# Antibody replacements against a Levilactobacillus helix-turn-helix protein

The target is a DNA-binding helix-turn-helix protein from Levilactobacillus.

Target sequence: MIELDLRLIKSRRIELKLTQQDMADYLDMGSKANYSRYESGKYAFDANTIPMLHKVLGIPITKLFTQKVTDSETIASTEEVS

Starting antibody Fv, numbered sequentially along each chain: VH: QVQLVQSGAEVKKPGSSVKVSCKASGYTFTSYPMHWVRQAPGQGLEWIGYIFLSIDRTEYNQKFKDKATITADESTNTAYMELSSLRSEDTAVYYCARSGQGLNYWGQGTLVTVSS VL: DIQMTQSPSTLSASVGDRVTITCSASSSVNDVHWYQQKPGKAPKLLIYTTDILESGVPARFSGSGSGTEFTLTISSLQPDDFATYYCHQTSSTPDTFGQGTKVEVK

In silico complex, binder last:
Amino acid sequence: MIELDLRLIKSRRIELKLTQQDMADYLDMGSKANYSRYESGKYAFDANTIPMLHKVLGIPITKLFTQKVTDSETIASTEEVS
Amino acid sequence: QVQLVQSGAEVKKPGSSVKVSCKASGYTFTSYPMHWVRQAPGQGLEWIGYIFLSIDRTEYNQKFKDKATITADESTNTAYMELSSLRSEDTAVYYCARSGQGLNYWGQGTLVTVSS
Amino acid sequence: DIQMTQSPSTLSASVGDRVTITCSASSSVNDVHWYQQKPGKAPKLLIYTTDILESGVPARFSGSGSGTEFTLTISSLQPDDFATYYCHQTSSTPDTFGQGTKVEVK
């Protein structure tokens, strides 16, 4: 399952010296209390928010997500095909 | 393919000003912050500030607030840092660096030497 | 300002050694970044956000830590790894760097 990397989003916001209210303003969420629920994971960010997260945080969209590596097999091996 | 190319070394007298440039290529200039960091001879690294045009934001280390002015020209993909009222302790290599996550691309550095 | 203190300031090591550099913050920070610098060159990012390896950096480098204590580890030192290393905090304005750890030939 690929999910937004909330640790990275929080870390980058702080790195840019942005408050949670700044983020709420950029994302049109009204208040820092509302934004805080998304950054903490109580609410999930909507997919339509991702372009603005990229714009505000200066992170490539592909880096905004965690990547779950599910199998230990090397890519180059074993599939030998049936 | 990301490149940051800085202007050449400068020798300046105390009390004067210098403007260092950093021309960026290989990425969308406005989409990532540009930082400035200095390193005095034989010393460590000291953060000066950043400019981030995507959200029209400039941040400064308060130590440099009255010393440095950070600007950018979007039409030429060039960031600038002007240092005023130069003193001998401002002698350092000045780097521009783009942040994506951490400072992942650096210019080659510009040596500014302040001597009478 | 958050002061970042690296330990040791200088470290003598041989190729193949496991090298550990620590970075202590004067108050809690969320993450640190680590850089390598060789004489006459700009710093190079090794690890960002405490434990994530930058693209193109060898897997022998790793990072860990939280709060006020962070480490950079080189699992088996190579000749290319003799350099000065810096940690960097971005949790509080101004950003600050550790004073550096020089890793030199024993």

All structures and binding changes described here are computed predictions, not measurements.

## Heavy-chain G100->D

The G100->D candidate is predicted to bind better than the starting design. In CDR-H3, glycine offers only a backbone hydrogen bond to target R12. Aspartate instead rests against target P60 and forms a salt bridge with K63, while heavy-chain Y32 gains contact with target I59. Charge pairing plausibly contributes, and the replacement is carried forward.

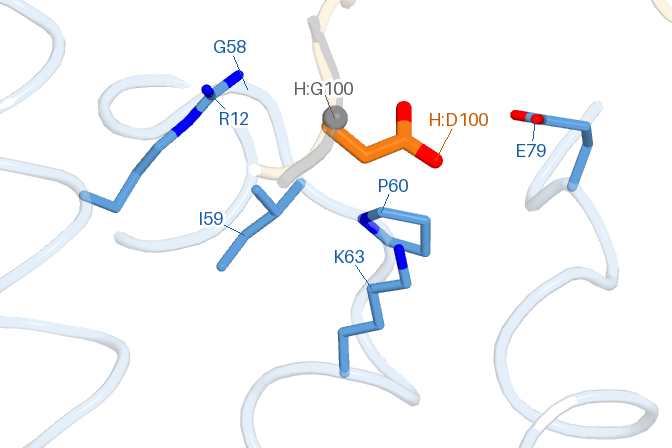
Heavy-chain G100->D, with the old residue (gray) overlaid on the new pose, the new side chain in orange, and target residues including R12, P60 and K63 in blue. Each close-up shows one of several predicted models, with close polar atoms joined by dashes; some don't hold up in repeat predictions, and the text doesn't count them.

## Heavy-chain G26->K + P33->W

G26->K + P33->W is expected to make a far worse binder and is dropped. Neither residue at heavy-chain position 26 steadily touches the target. Tryptophan keeps proline's contacts with target R12 and L16, reaches E15 and hydrogen-bonds to the L57 backbone. However, heavy-chain Y32 loses target G58 and I59, and heavy-chain R57 loses its salt bridge to target D22. The bulky ring may displace its neighbors, though neither replacement is tested alone.

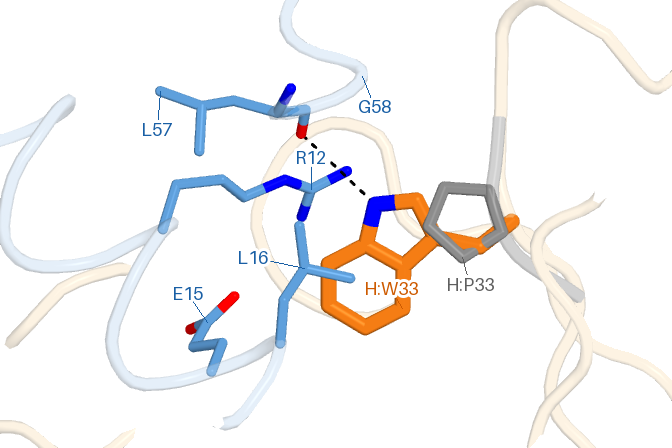
Heavy-chain P33->W with target R12, E15, L16, L57 and G58.

## Light-chain T90->V

With T90->V, the modelled hold on the target is about unchanged, and threonine stays. Both CDR-L3 residues lie against target E15 and bond through their backbone to K17, which their similar branched shapes presumably allow.

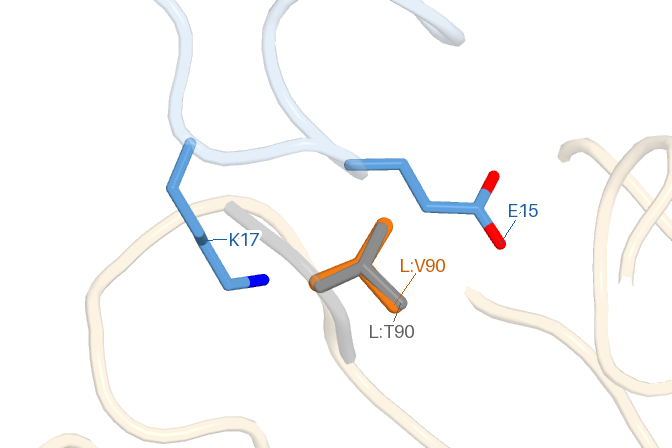
Light-chain T90->V with target E15 and K17.

## Heavy-chain Y32->I + F52->L

In the prediction, Y32->I + F52->L appears to compromise binding, and it is discarded. Tyrosine covers target G58, I59 and P60, whereas isoleucine reaches only P60. Phenylalanine covers target L16, V56, L57 and G58, whereas leucine keeps only G58. Broad rings seem to suit this largely nonpolar surface, although their separate contributions are unresolved.

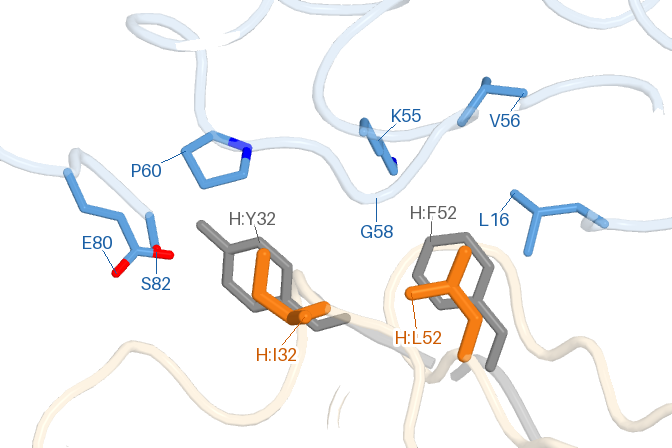
Heavy-chain Y32->I + F52->L with target residues including L16, V56, G58 and P60.

## Light-chain S91->V

The S91->V candidate is a worse predicted binder than the best design so far and is set aside. Serine only grazes target I14, while valine settles against it. That added contact does not explain the decline.

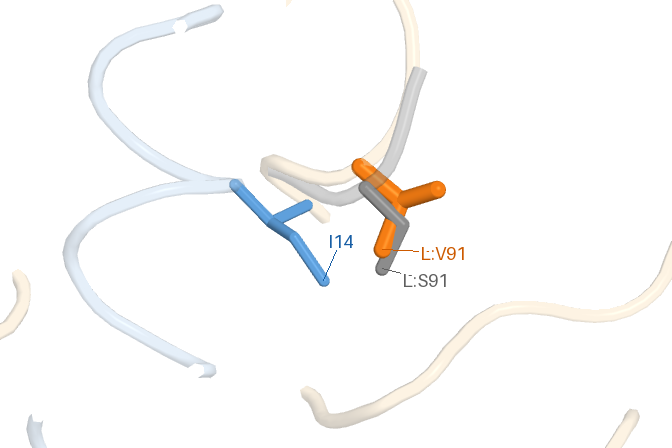
Light-chain S91->V beside target I14.

## Heavy-chain P33->V + Q101->L

P33->V + Q101->L is expected to make a better binder, and both replacements are carried forward. Valine retains proline's contact with target L16 but gives up R12. Leucine keeps glutamine's contact with target L8 and adds R12. Elsewhere, heavy-chain Y32 reaches target H54, and light-chain T90 gains a hydrogen bond to target E15. Leucine may better match target L8 and the hydrocarbon stem of R12, but the credit belongs to the pair.

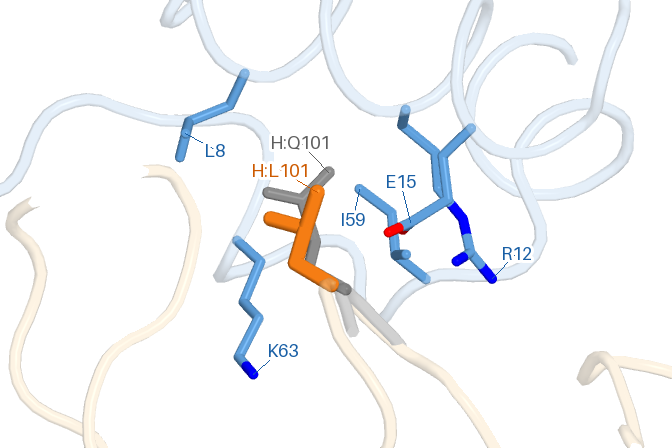
Heavy-chain Q101->L with target L8, R12, E15, I59 and K63.

## Heavy-chain D100->E + light-chain N30->S

With D100->E + N30->S, computed binding holds about level, and neither is adopted. Glutamate preserves the salt bridge to target K63, the contact with P60 and a backbone hydrogen bond to R12 that aspartate also makes at this stage. Serine loses asparagine's contact with target I14. Either acid seems acceptable, unless the two replacements offset each other.

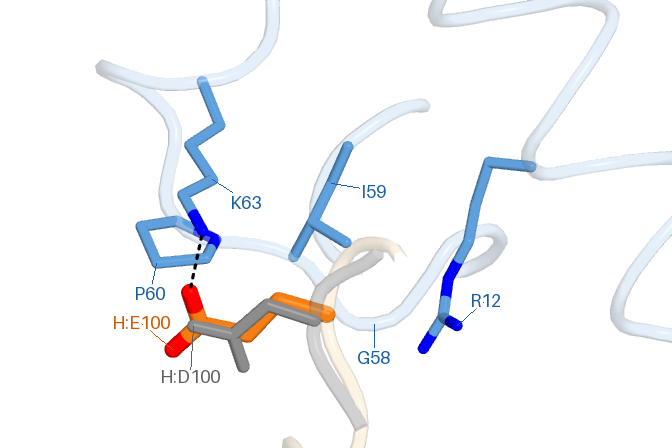
Heavy-chain D100->E with target R12, G58, I59, P60 and K63.

## Heavy-chain S31->N

S31->N appears neutral for predicted binding and is not kept. Both CDR-H1 side chains merely brush target H54 and G58, consistent with a peripheral position.

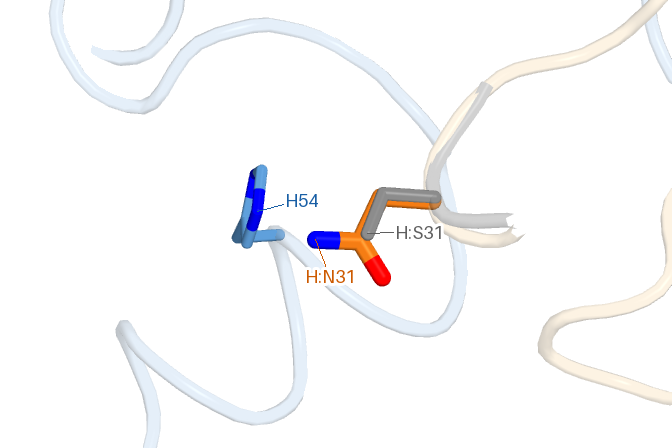
Heavy-chain S31->N beside target H54.

## Heavy-chain S99->E + L101->M

The S99->E + L101->M candidate is predicted to bind far worse than the best design so far and is rejected. Glutamate turns serine's side-chain hydrogen bond with target R12 into a salt bridge, but also sits near the negative charge of E15. Methionine trades target L8 for I59, and heavy-chain G102 loses its backbone hydrogen bond to target E15. Repulsion may outweigh the new bridge, though methionine could share responsibility.

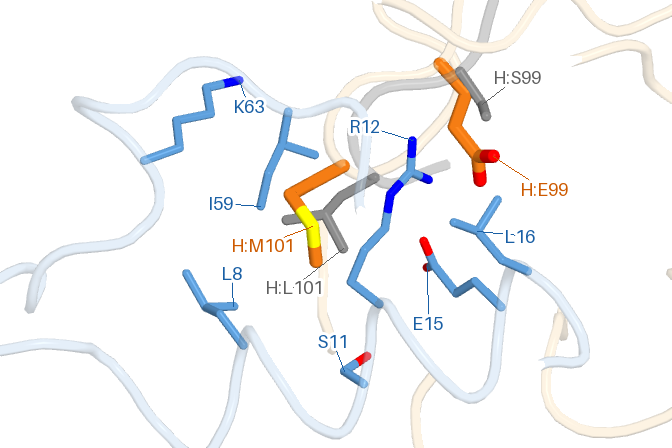
Heavy-chain S99->E + L101->M with target residues including L8, R12, E15 and I59.

## Heavy-chain G102->D + light-chain S91->D

G102->D + S91->D is expected to make a worse binder and is dropped. Heavy-chain D102 loses glycine's backbone hydrogen bond to target E15 and puts a like charge beside it. Light-chain D91, like serine, only skims target I14. Repulsion is a reasonable explanation, but the light-chain replacement cannot be excluded, since valine there also lowers predicted binding.

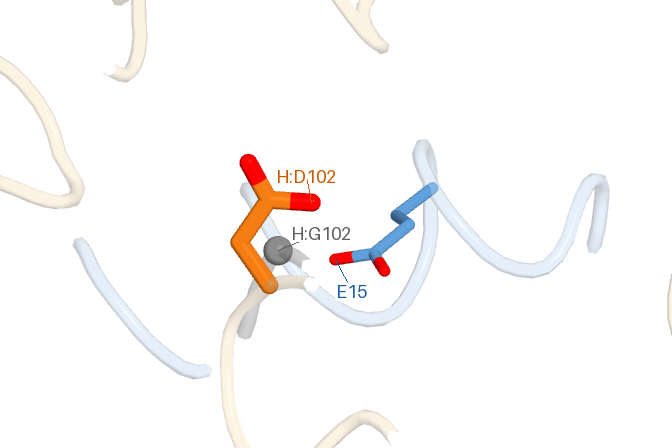
Heavy-chain G102->D beside target E15.

## Light-chain T49->V

With T49->V, the modelled grip is essentially unchanged, so threonine remains. In CDR-L2, valine keeps the backbone hydrogen bond to target R7 and the contact with L8, and adds S11. Losses elsewhere may offset this, including the salt bridges from heavy-chain D100 to target K63 and light-chain D31 to target R7.

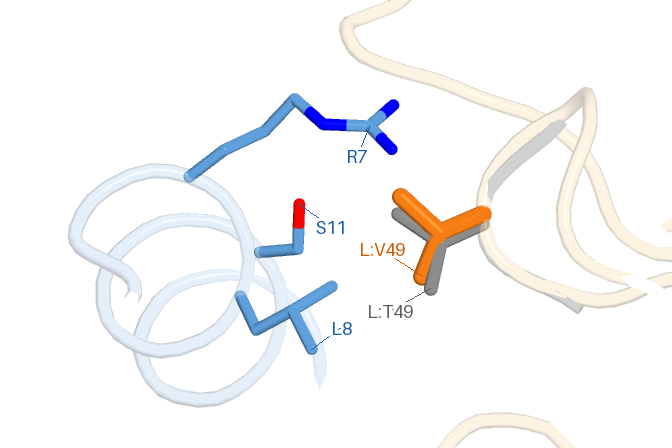
Light-chain T49->V with target R7, L8 and S11.

## Heavy-chain D100->P

D100->P appears to weaken computed binding and is discarded. Proline touches target R12, G58 and I59, but lacks both the charge to pair with K63 and a backbone amide hydrogen. Aspartate's salt bridge and its backbone bond to target R12 disappear, as does the bridge from heavy-chain R57 to target D22. The new packing apparently fails to compensate.

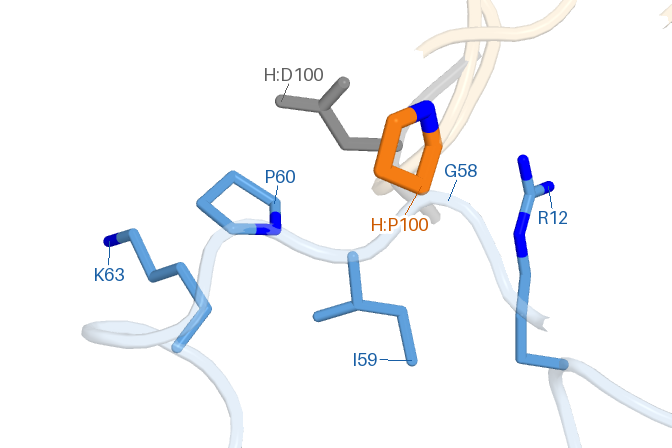
Heavy-chain D100->P with target R12, G58, I59, P60 and K63.

## Heavy-chain D100->F

The D100->F candidate is a worse predicted binder than the best design so far, and aspartate stays. Phenylalanine retains the backbone bond to target R12 and lies against I59, P60 and K63. Target K63, however, loses its salt bridges to both this position and light-chain E54, suggesting that charge serves better here than bulk.

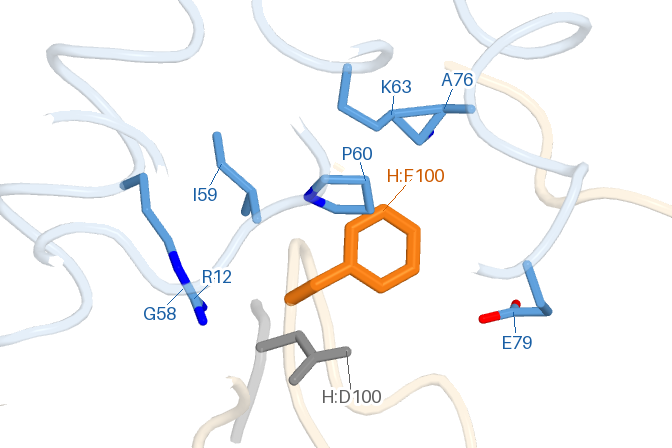
Heavy-chain D100->F with target residues including R12, I59, P60 and K63.

## Heavy-chain D100->T + G102->E

D100->T + G102->E is expected to make a far worse binder and is rejected. Threonine keeps the contacts with target R12 and P60 but cannot form a salt bridge with K63. Glutamate exchanges glycine's backbone bond to target E15 for a nearby like charge, and light-chain H33 also loses its hydrogen bond to that residue. Lost attraction and added repulsion may combine, in unknown proportions.

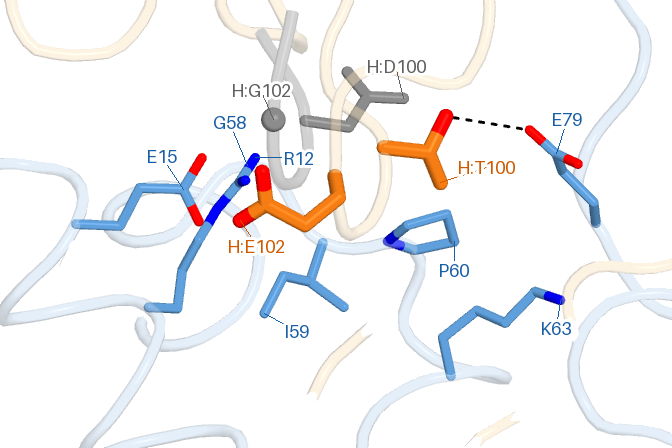
Heavy-chain D100->T + G102->E with target residues including R12, E15, P60 and K63.

## Light-chain N30->D

With N30->D, the predicted hold is about the same, and the replacement is not retained. Asparagine rests on target I14, whereas aspartate only grazes K10 and I14. Light-chain D31 loses its hydrogen bond to target S11, and heavy-chain D100 its salt bridge to target K63. That bridge alone therefore seems an incomplete explanation for the value of an acid at heavy-chain position 100.

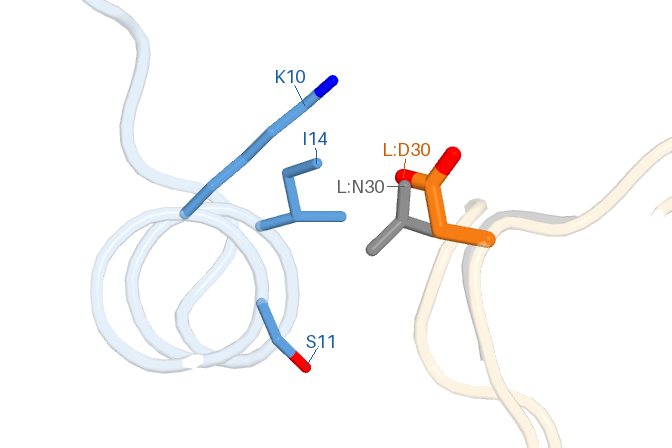
Light-chain N30->D with target K10, S11 and I14.

## Light-chain T90->V, revisited

T90->V again appears neutral for modelled binding and is not adopted. Threonine now has a side-chain hydrogen bond to target E15, which valine cannot make. Packing against target E15 and the backbone bond to K17 persist, so the hydroxyl seems dispensable.

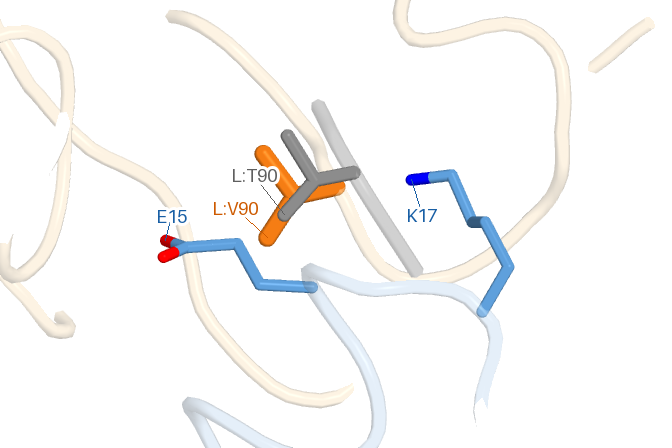
Light-chain T90->V beside target E15 and K17.

## The resulting design

The best design overall carries heavy-chain P33->V + G100->D + Q101->L. It is predicted to bind far better than the starting antibody, and its interface is modelled with confidence.

Final sequence: VH: QVQLVQSGAEVKKPGSSVKVSCKASGYTFTSYVMHWVRQAPGQGLEWIGYIFLSIDRTEYNQKFKDKATITADESTNTAYMELSSLRSEDTAVYYCARSDLGLNYWGQGTLVTVSS VL: DIQMTQSPSTLSASVGDRVTITCSASSSVNDVHWYQQKPGKAPKLLIYTTDILESGVPARFSGSGSGTEFTLTISSLQPDDFATYYCHQTSSTPDTFGQGTKVEVK

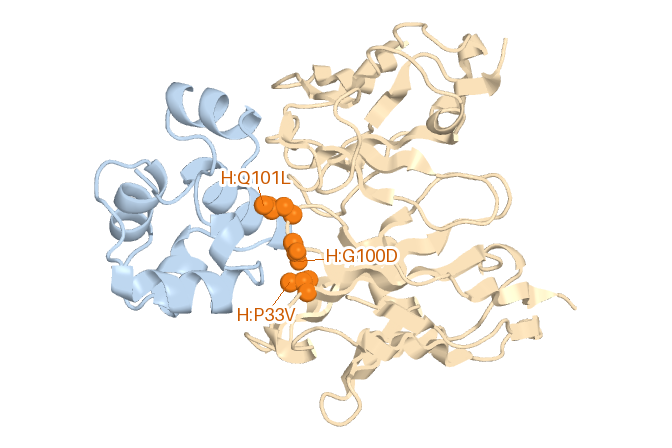
The whole final complex, with the target pale blue, the antibody pale orange and the side chains that differ from the start as orange spheres.

## What the target wants from a binder

The predictions favor an acid at heavy-chain position 100, near target K63: aspartate, or possibly glutamate, over glycine, proline or phenylalanine. They also favor heavy-chain V33 and L101 as a pair, placing moderate nonpolar side chains against target L16, L8 and R12. Heavy-chain Y32 and F52 together do better as aromatics, covering target L16 and much of the stretch from H54 to P60.

Polar contacts surround this core, though many are not tested directly. Light-chain D31 and D51 pair with target R7, light-chain E54 with target K63, light-chain D95 with target K17, and heavy-chain R57 with target D22. Heavy-chain Y50 and S54 hydrogen-bond to the target backbone.

Near target E15, the predictions favor keeping heavy-chain S99 and G102 small and uncharged, since every candidate with an acid at either position fares worse, albeit always alongside another replacement. They also disfavor valine at light-chain position 91 and, less certainly, tryptophan at heavy-chain position 33. The conservative replacements at heavy-chain position 31 and light-chain positions 30, 49 and 90 are tolerated but offer no predicted gain.